The starting design was a 72-residue minibinder modelled with two helices lying against a largely helical surface of a putative GTPase from Luteimonas sp. Structures and binding changes alike were computed, and none was measured experimentally.

Target sequence: MTYSALTGTGIDALWQKILDHRTAMNASGEFAGRRREQQVKWMWSMLEQRMMARLRADASVRAKVKRIEAEVADGRITPALAAEQIADMLK

Starting binder sequence: DNELSDDDEFFLREIVKVYLDNPKDEVDDIIDDIDDDDDDDGLSDDAIMAKITSIAINAVDDALDKIIFFFQ

Computed backbone of the complex, before any changes:
Amino acid sequence: MTYSALTGTGIDALWQKILDHRTAMNASGEFAGRRREQQVKWMWSMLEQRMMARLRADASVRAKVKRIEAEVADGRITPALAAEQIADMLK
Amino acid sequence: DNELSDDDEFFLREIVKVYLDNPKDEVDDIIDDIDDDDDDDGLSDDAIMAKITSIAINAVDDALDKIIFFFQ
């Protein structure tokens, strides 16, 4: 069983903020056309912003990112290569 | 200073993009299905967005779990 970041504080608050913004966009929608696509795009932007906030606050993430920064500065890897290696681990 | 540099933030954003690529495709597929089937019938726009948001939040939770585990 993996440790879930959802058991940390903030996920419920993030959910509510997404719901509040979506409701405000619906209530004050400027144009009804492709409104859903814009709401979905904004939803992902908010989720990514909140993911970043959570990751920046995590002590293990902070420590490891600082280490990776040093490796990039030493020329051992590029930022793009580091991200690609992580993507390969998922795929 | 303990704050992450701009380069560190860029790196993290690239990781997040990688982990969210598949969930974004799943949501796009759901939207395509809803647009084809639901021409203003059973679900309101609010209900559709609530369903999509729930799916996306679950995917974000999964992605966060994987990213934080990777950095453990």

On the binder's first helix, Phe11, Leu12, Ile15 and Leu20 covered a nonpolar strip of the target that included Trp44, Met51, Val65 and Ile86. The second helix reached target Trp15, Met43 and Leu47, and salt bridges tied the binder to target Arg22, Arg36, Glu48 and Arg56. Each variant was compared with the parent sequence, the best design up to that point. Below, residues belong to the binder unless assigned to the target.

Methionine in place of Phe11, with alanine in place of Ser54, left predicted binding essentially unchanged. Met11 kept the ring's contacts with target Val65 and Ile68 and exchanged Ala82 and Ile86 for Ala83, suggesting that a flexible nonpolar chain could serve here. Ala54 lost only a faint contact with target Trp15. The parent was retained.

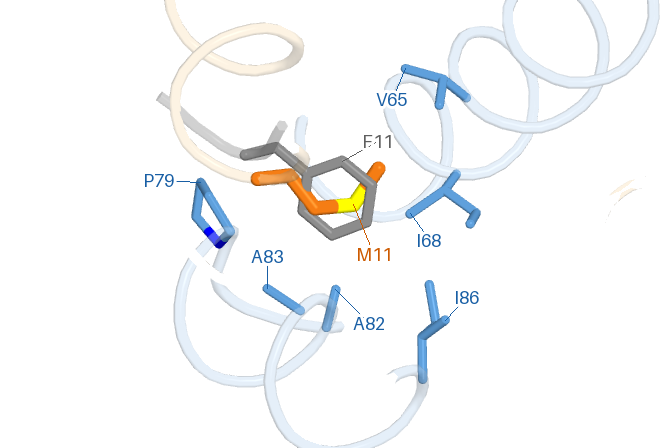
Methionine in place of Phe11 near target Val65, Ile68 and Ala83, with the old side chain gray, the new one orange and target residues blue. The close-ups each come from a single predicted structure, whose polar contacts are dashed; only those that persist from model to model count as bonds in the text.

Leucine in place of both Val16 and Asp35 was computed to be unfavorable. Val16 had rested against target Met51, and Asp35 had formed a salt bridge with target Arg36 that leucine cannot make. The variant could not be placed reliably, so its contacts were unknown and either lost charge or added bulk might have been responsible.

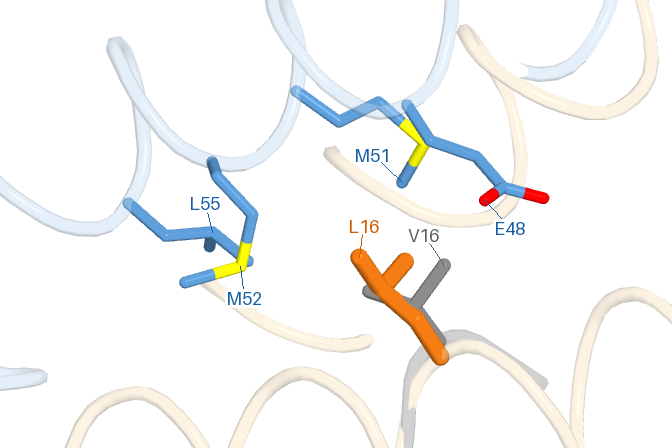
Leucine in place of Val16 near target Glu48, Met51 and Met52.

With serine in place of Glu3 and alanine in place of Val18 and Asp65, the modelled interaction became much weaker. Val18 had contacted target Ala87, whereas Glu3 only grazed target Arg62, and Asp65 target Tyr3 and Ala5. Those modest contacts did not readily explain so large a loss. Here, as in every much weaker variant, no dependable pose was obtained, leaving only the parent's contacts to interpret.

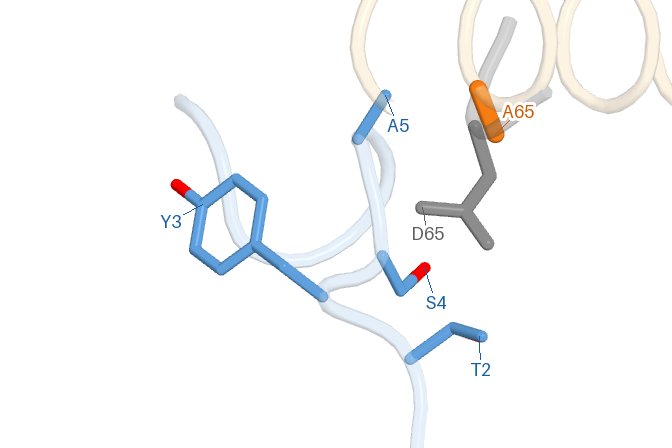
Alanine in place of Asp65, overlaid on the parent pose, near target Tyr3 and Ala5.

A variant with leucine in place of Tyr19, alanine in place of Pro23 and valine in place of Ile57 was computed to be neutral. Leu19 kept target Leu90 and traded Ile86 for Met51, Ala23 settled against target Trp44, and position 57 shifted from target Trp15 and Ile18 to Ile11 and Leu14. The salt bridge from Lys24 to target Glu48 disappeared. Gains and losses apparently balanced, and the parent stood.

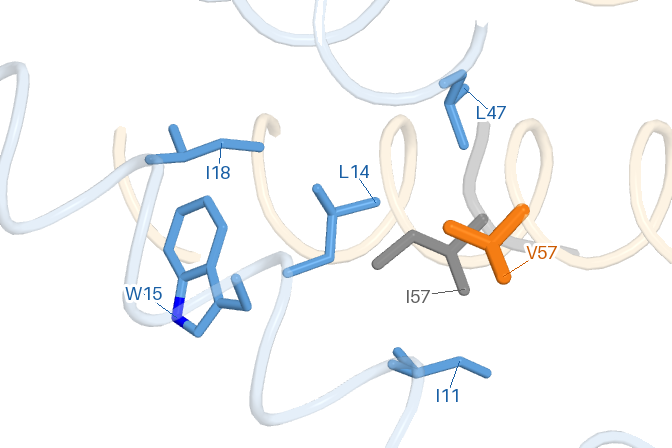
Valine in place of Ile57 near target Ile11, Leu14, Trp15 and Ile18.

Lysine in place of Phe11, together with methionine in place of Lys24, was predicted to weaken binding greatly. Phe11 had occupied a nonpolar patch around target Val65, Ile68 and Ile86, where a charge would probably be costly to bury. Met24 also could not maintain the salt bridge to target Glu48.

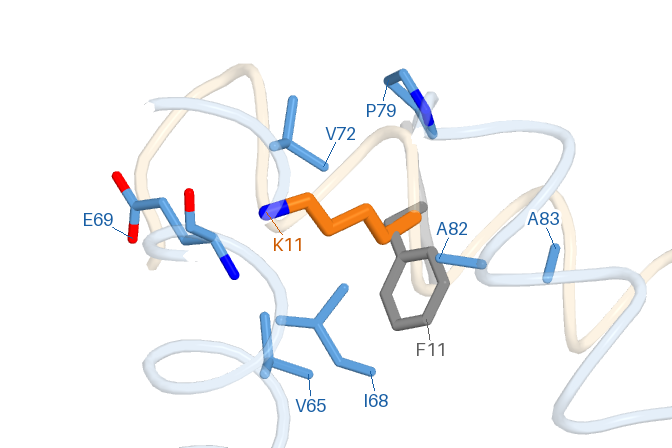
Lysine in place of Phe11 near target Val65, Ile68 and Ala82.

Serine in place of Ala63 and histidine in place of Lys66 were jointly computed to be highly unfavorable. The original residues had only brushed target Met51 and Leu90, respectively, so the contacts offered little explanation. Both replacements favor helices less, which might have unsettled the second helix.

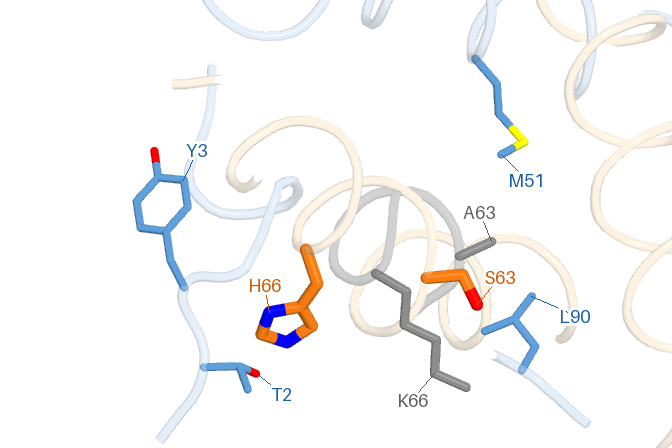
Serine in place of Ala63 and histidine in place of Lys66, overlaid on the parent pose, near target Met51 and Leu90.

The combination of valine in place of Thr53 and aspartate in place of Asn58 made the modelled interaction far weaker. Thr53 had lain against target Trp15, Ile18 and Met43, while Asn58 had no consistent partner. Valine is similar in size and should suit such nonpolar neighbors, so the contacts did not account for the result.

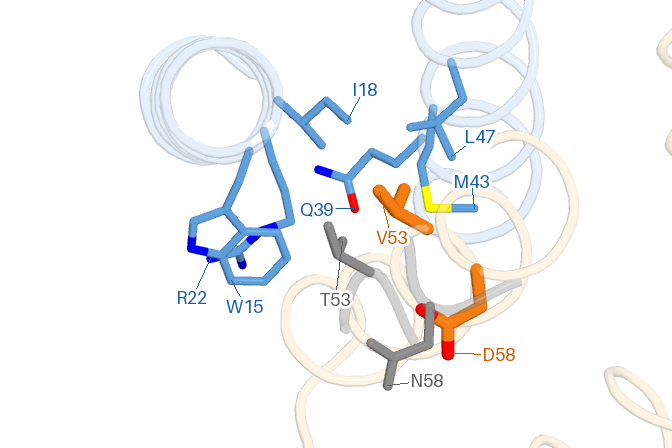
Valine in place of Thr53 and aspartate in place of Asn58, overlaid on the parent pose, near target Trp15, Ile18 and Met43.

Leucine in place of Phe11, paired with tyrosine in place of Ile68, was predicted to weaken binding sharply. Methionine had been tolerated at position 11, so losing the aromatic ring seemed an insufficient reason. Branched leucine may have fitted the patch poorly, or tyrosine may have crowded target Leu55, Asp58 and Val61, which Ile68 had only skimmed.

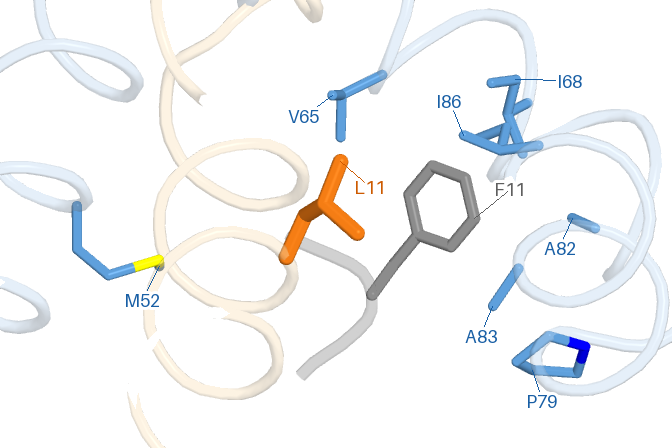
Leucine in place of Phe11, overlaid on the parent pose, near target Val65, Ile68 and Ile86.

Introducing tyrosine in place of Glu3 and glutamate in place of Ile48 was computed to be very unfavorable. Glu3, in the N-terminal loop, had lain at the edge of target Arg62, and Ile48 had leaned on target Arg36. Glutamate could in principle pair with that arginine, but it removed nonpolar surface and added charge near Asp35 and Asp45, which already did so.

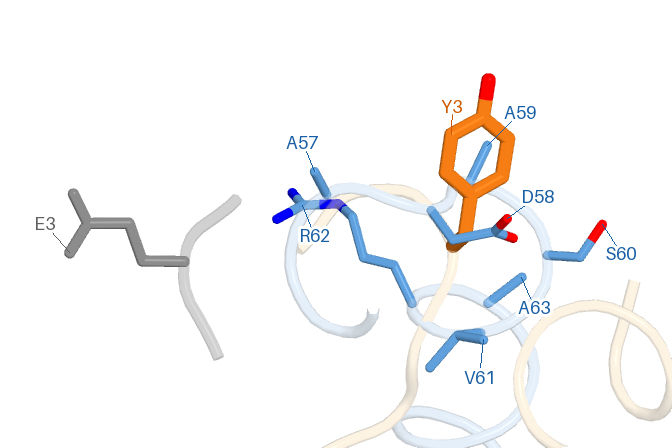
Tyrosine in place of Glu3, overlaid on the parent pose, near target Val61 and Arg62.

When serine stood in place of both Ile15 and Asp45, the modelled interaction weakened markedly. Ile15 had made a hydrophobic contact with target Ile86, and Asp45 a salt bridge with target Arg36. Small, neutral serine was unlikely to reproduce either.

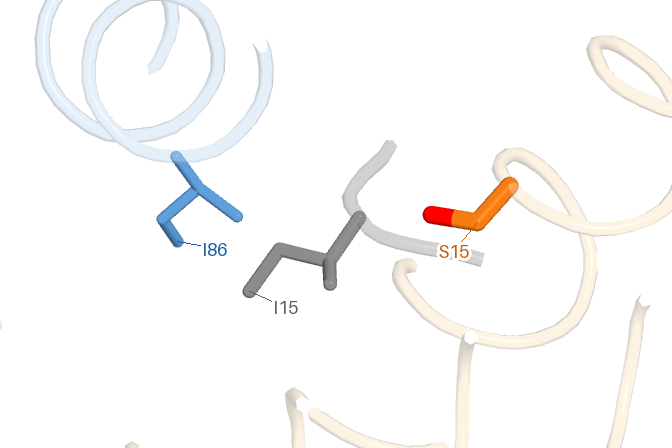
Serine in place of Ile15, overlaid on the parent pose, near target Ile86.

Asparagine in place of Ile15, with glutamate in place of Met49, was predicted to weaken binding severely. A polar group again replaced a partner of target Ile86, and a charge replaced the chain that had spanned target Arg22, Gln39 and Val40. Both variants at position 15 were consistent with a need for a nonpolar residue, although neither isolated it.

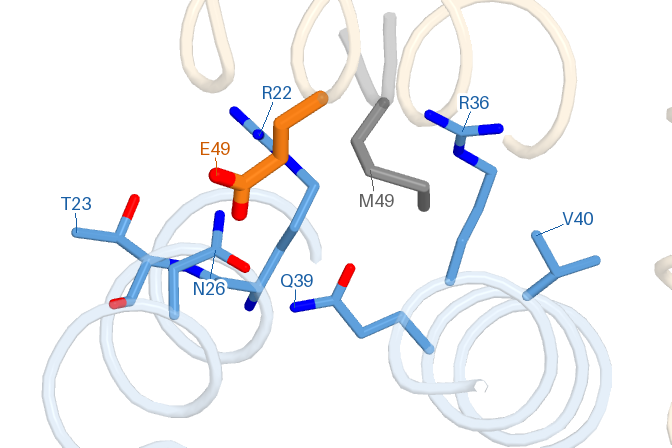
Glutamate in place of Met49, overlaid on the parent pose, near target Arg22, Gln39 and Val40.

Tryptophan in place of Asp61 and asparagine in place of Ile68 together were computed to be strongly unfavorable. Asp61 had hydrogen-bonded to target Ser4 and the backbone of target Leu6, an arrangement a bulky indole would probably disrupt. Asn68 also brought a polar group to a position bordering target Leu55 and Val61.

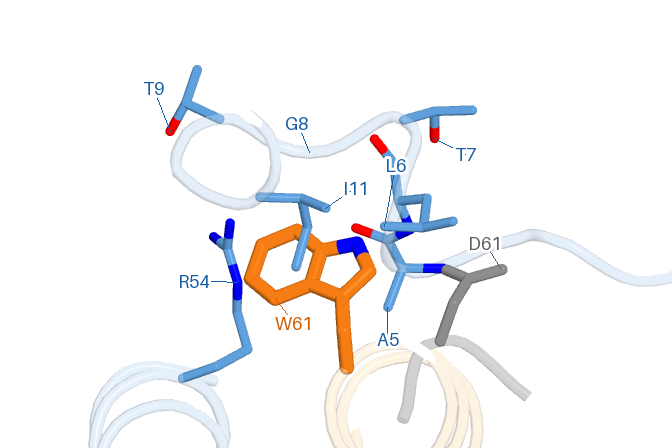
Tryptophan in place of Asp61, overlaid on the parent pose, near target Ala5 and Leu6.

With glycine in place of Asp8 and alanine in place of Val60, the modelled interaction became much stronger. Asp8 had pressed against target Val65 and Glu69, placing like charges close together, whereas Gly8 made only slight contact with them. Ser5 gained a backbone hydrogen bond to target Glu69, Leu4 reached target Val65, and Asp7 met target Pro79. Ala60 preserved the contacts with target Leu47 and Met51. Relief of repulsion was a plausible cause, though a better fit of the smaller Ala60 could also have contributed. This variant became the parent sequence.

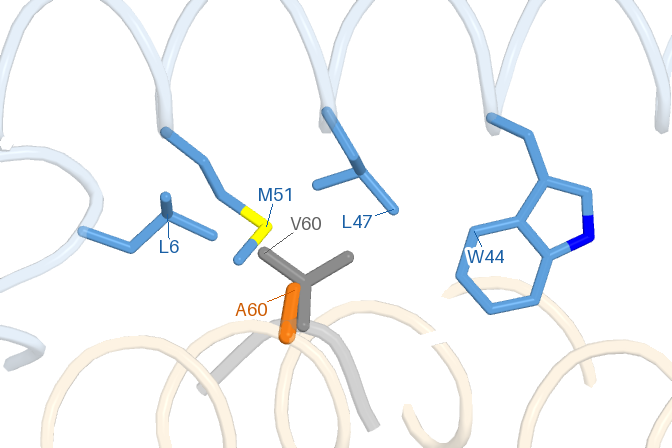
Alanine in place of Val60 near target Leu47 and Met51.

Serine in place of Asp1, arginine in place of Lys17 and threonine in place of Ile57 were collectively predicted to strengthen binding. Position 57 moved from target Ile11 and Leu14, its partners in the new parent, to Leu47, which threonine's methyl group could suit. Ser1 lightly met target Arg62, position 17 still lacked a stable partner, and Thr53 lost target Trp15. These shifts did not clearly explain the gain. All three replacements were carried forward.

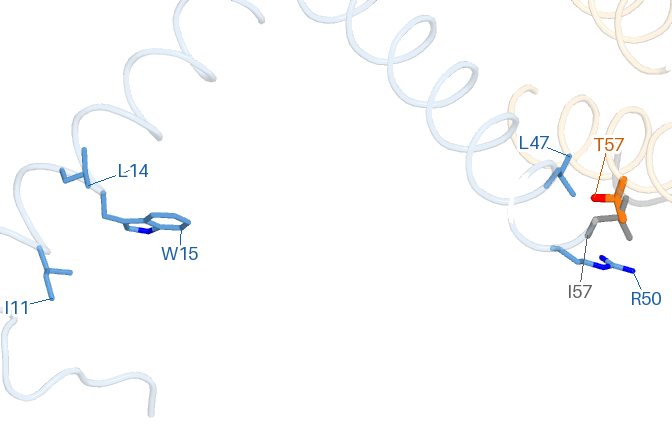
Threonine in place of Ile57 near target Ile11, Leu14 and Leu47.

Valine in place of Phe70, with leucine in place of Phe71, was computed to be favorable. Leu71 retained target Val61, Lys64 and Ile86, while Val70 kept target Met89 but released Ile86 and Leu90. Elsewhere, Tyr19 gained target Ala87 and Ile31 gained target Val40. Smaller nonpolar side chains at the C-terminus may have let the helices seat better. Both entered the parent sequence.

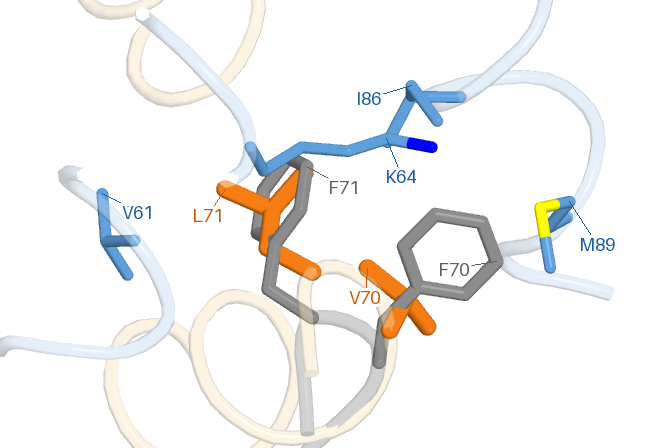
Valine in place of Phe70 and leucine in place of Phe71, with the old binder overlaid on the new pose, near target Val61, Lys64, Ile86 and Met89.

Aspartate in place of Glu14 and threonine in place of Leu20 left the modelled interaction far weaker. Leu20 had fitted among target Trp44, Glu48 and Met51, a space that shorter, more polar threonine would probably underfill. Glu14 had scarcely reached target Ala83, but both replacements could also have destabilized the first helix.

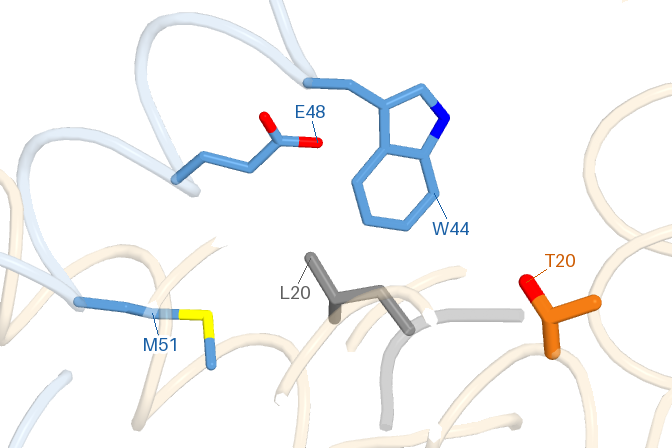
Threonine in place of Leu20, overlaid on the parent pose, near target Trp44, Glu48 and Met51.

Lysine in place of Leu12, combined with leucine in place of Lys24, was predicted to weaken binding substantially. Leu12 had nestled among target Met52, Leu55, Val61 and Val65, an unsuitable setting for a charge. Leu24 also removed the pairing with target Glu48, although an earlier variant had lost that salt bridge with no net cost.

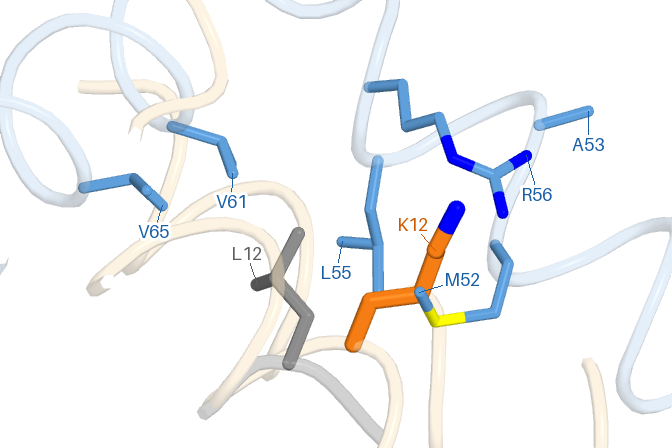
Lysine in place of Leu12, overlaid on the parent pose, near target Met52, Leu55, Val61 and Val65.

The best design overall carried Ser1, Gly8, Arg17, Thr57, Ala60, Val70 and Leu71. Its interface was confidently modelled, and its predicted binding was much stronger than that of the starting design.

Final binder sequence: SNELSDDGEFFLREIVRVYLDNPKDEVDDIIDDIDDDDDDDGLSDDAIMAKITSIATNAADDALDKIIFVLQ

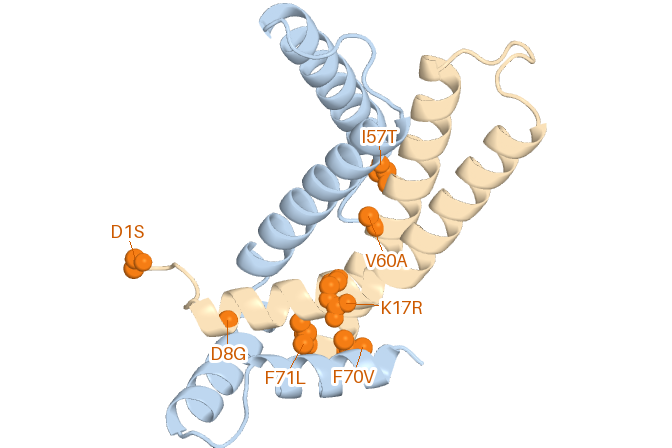
The final complex, with the target pale blue, the binder pale orange and side chains that differ from the start as orange spheres.

Because replacements were always made in groups, preferences at single positions remained inferences. The predictions favored nonpolar side chains along the first helix: phenylalanine or methionine at 11 against target Val65 and Ile68, Leu12 by target Met52 and Leu55, Ile15 on target Ile86, and Leu20 beside target Trp44. On the second helix they favored retaining Ile48, Met49 and Thr53, with compact residues at 57 and 60 facing target Leu47 and aliphatic ones at 70 and 71. Salt bridges from Glu9, Lys24, Asp35 and Asp46 to target Arg56, Glu48, Arg36 and Arg22, respectively, accompanied this core. The features to avoid, by the same predictions, were an acid at position 8 beside target Glu69, charged or polar residues in the first helix's nonpolar face, and bulky aromatics at positions 61 and 68.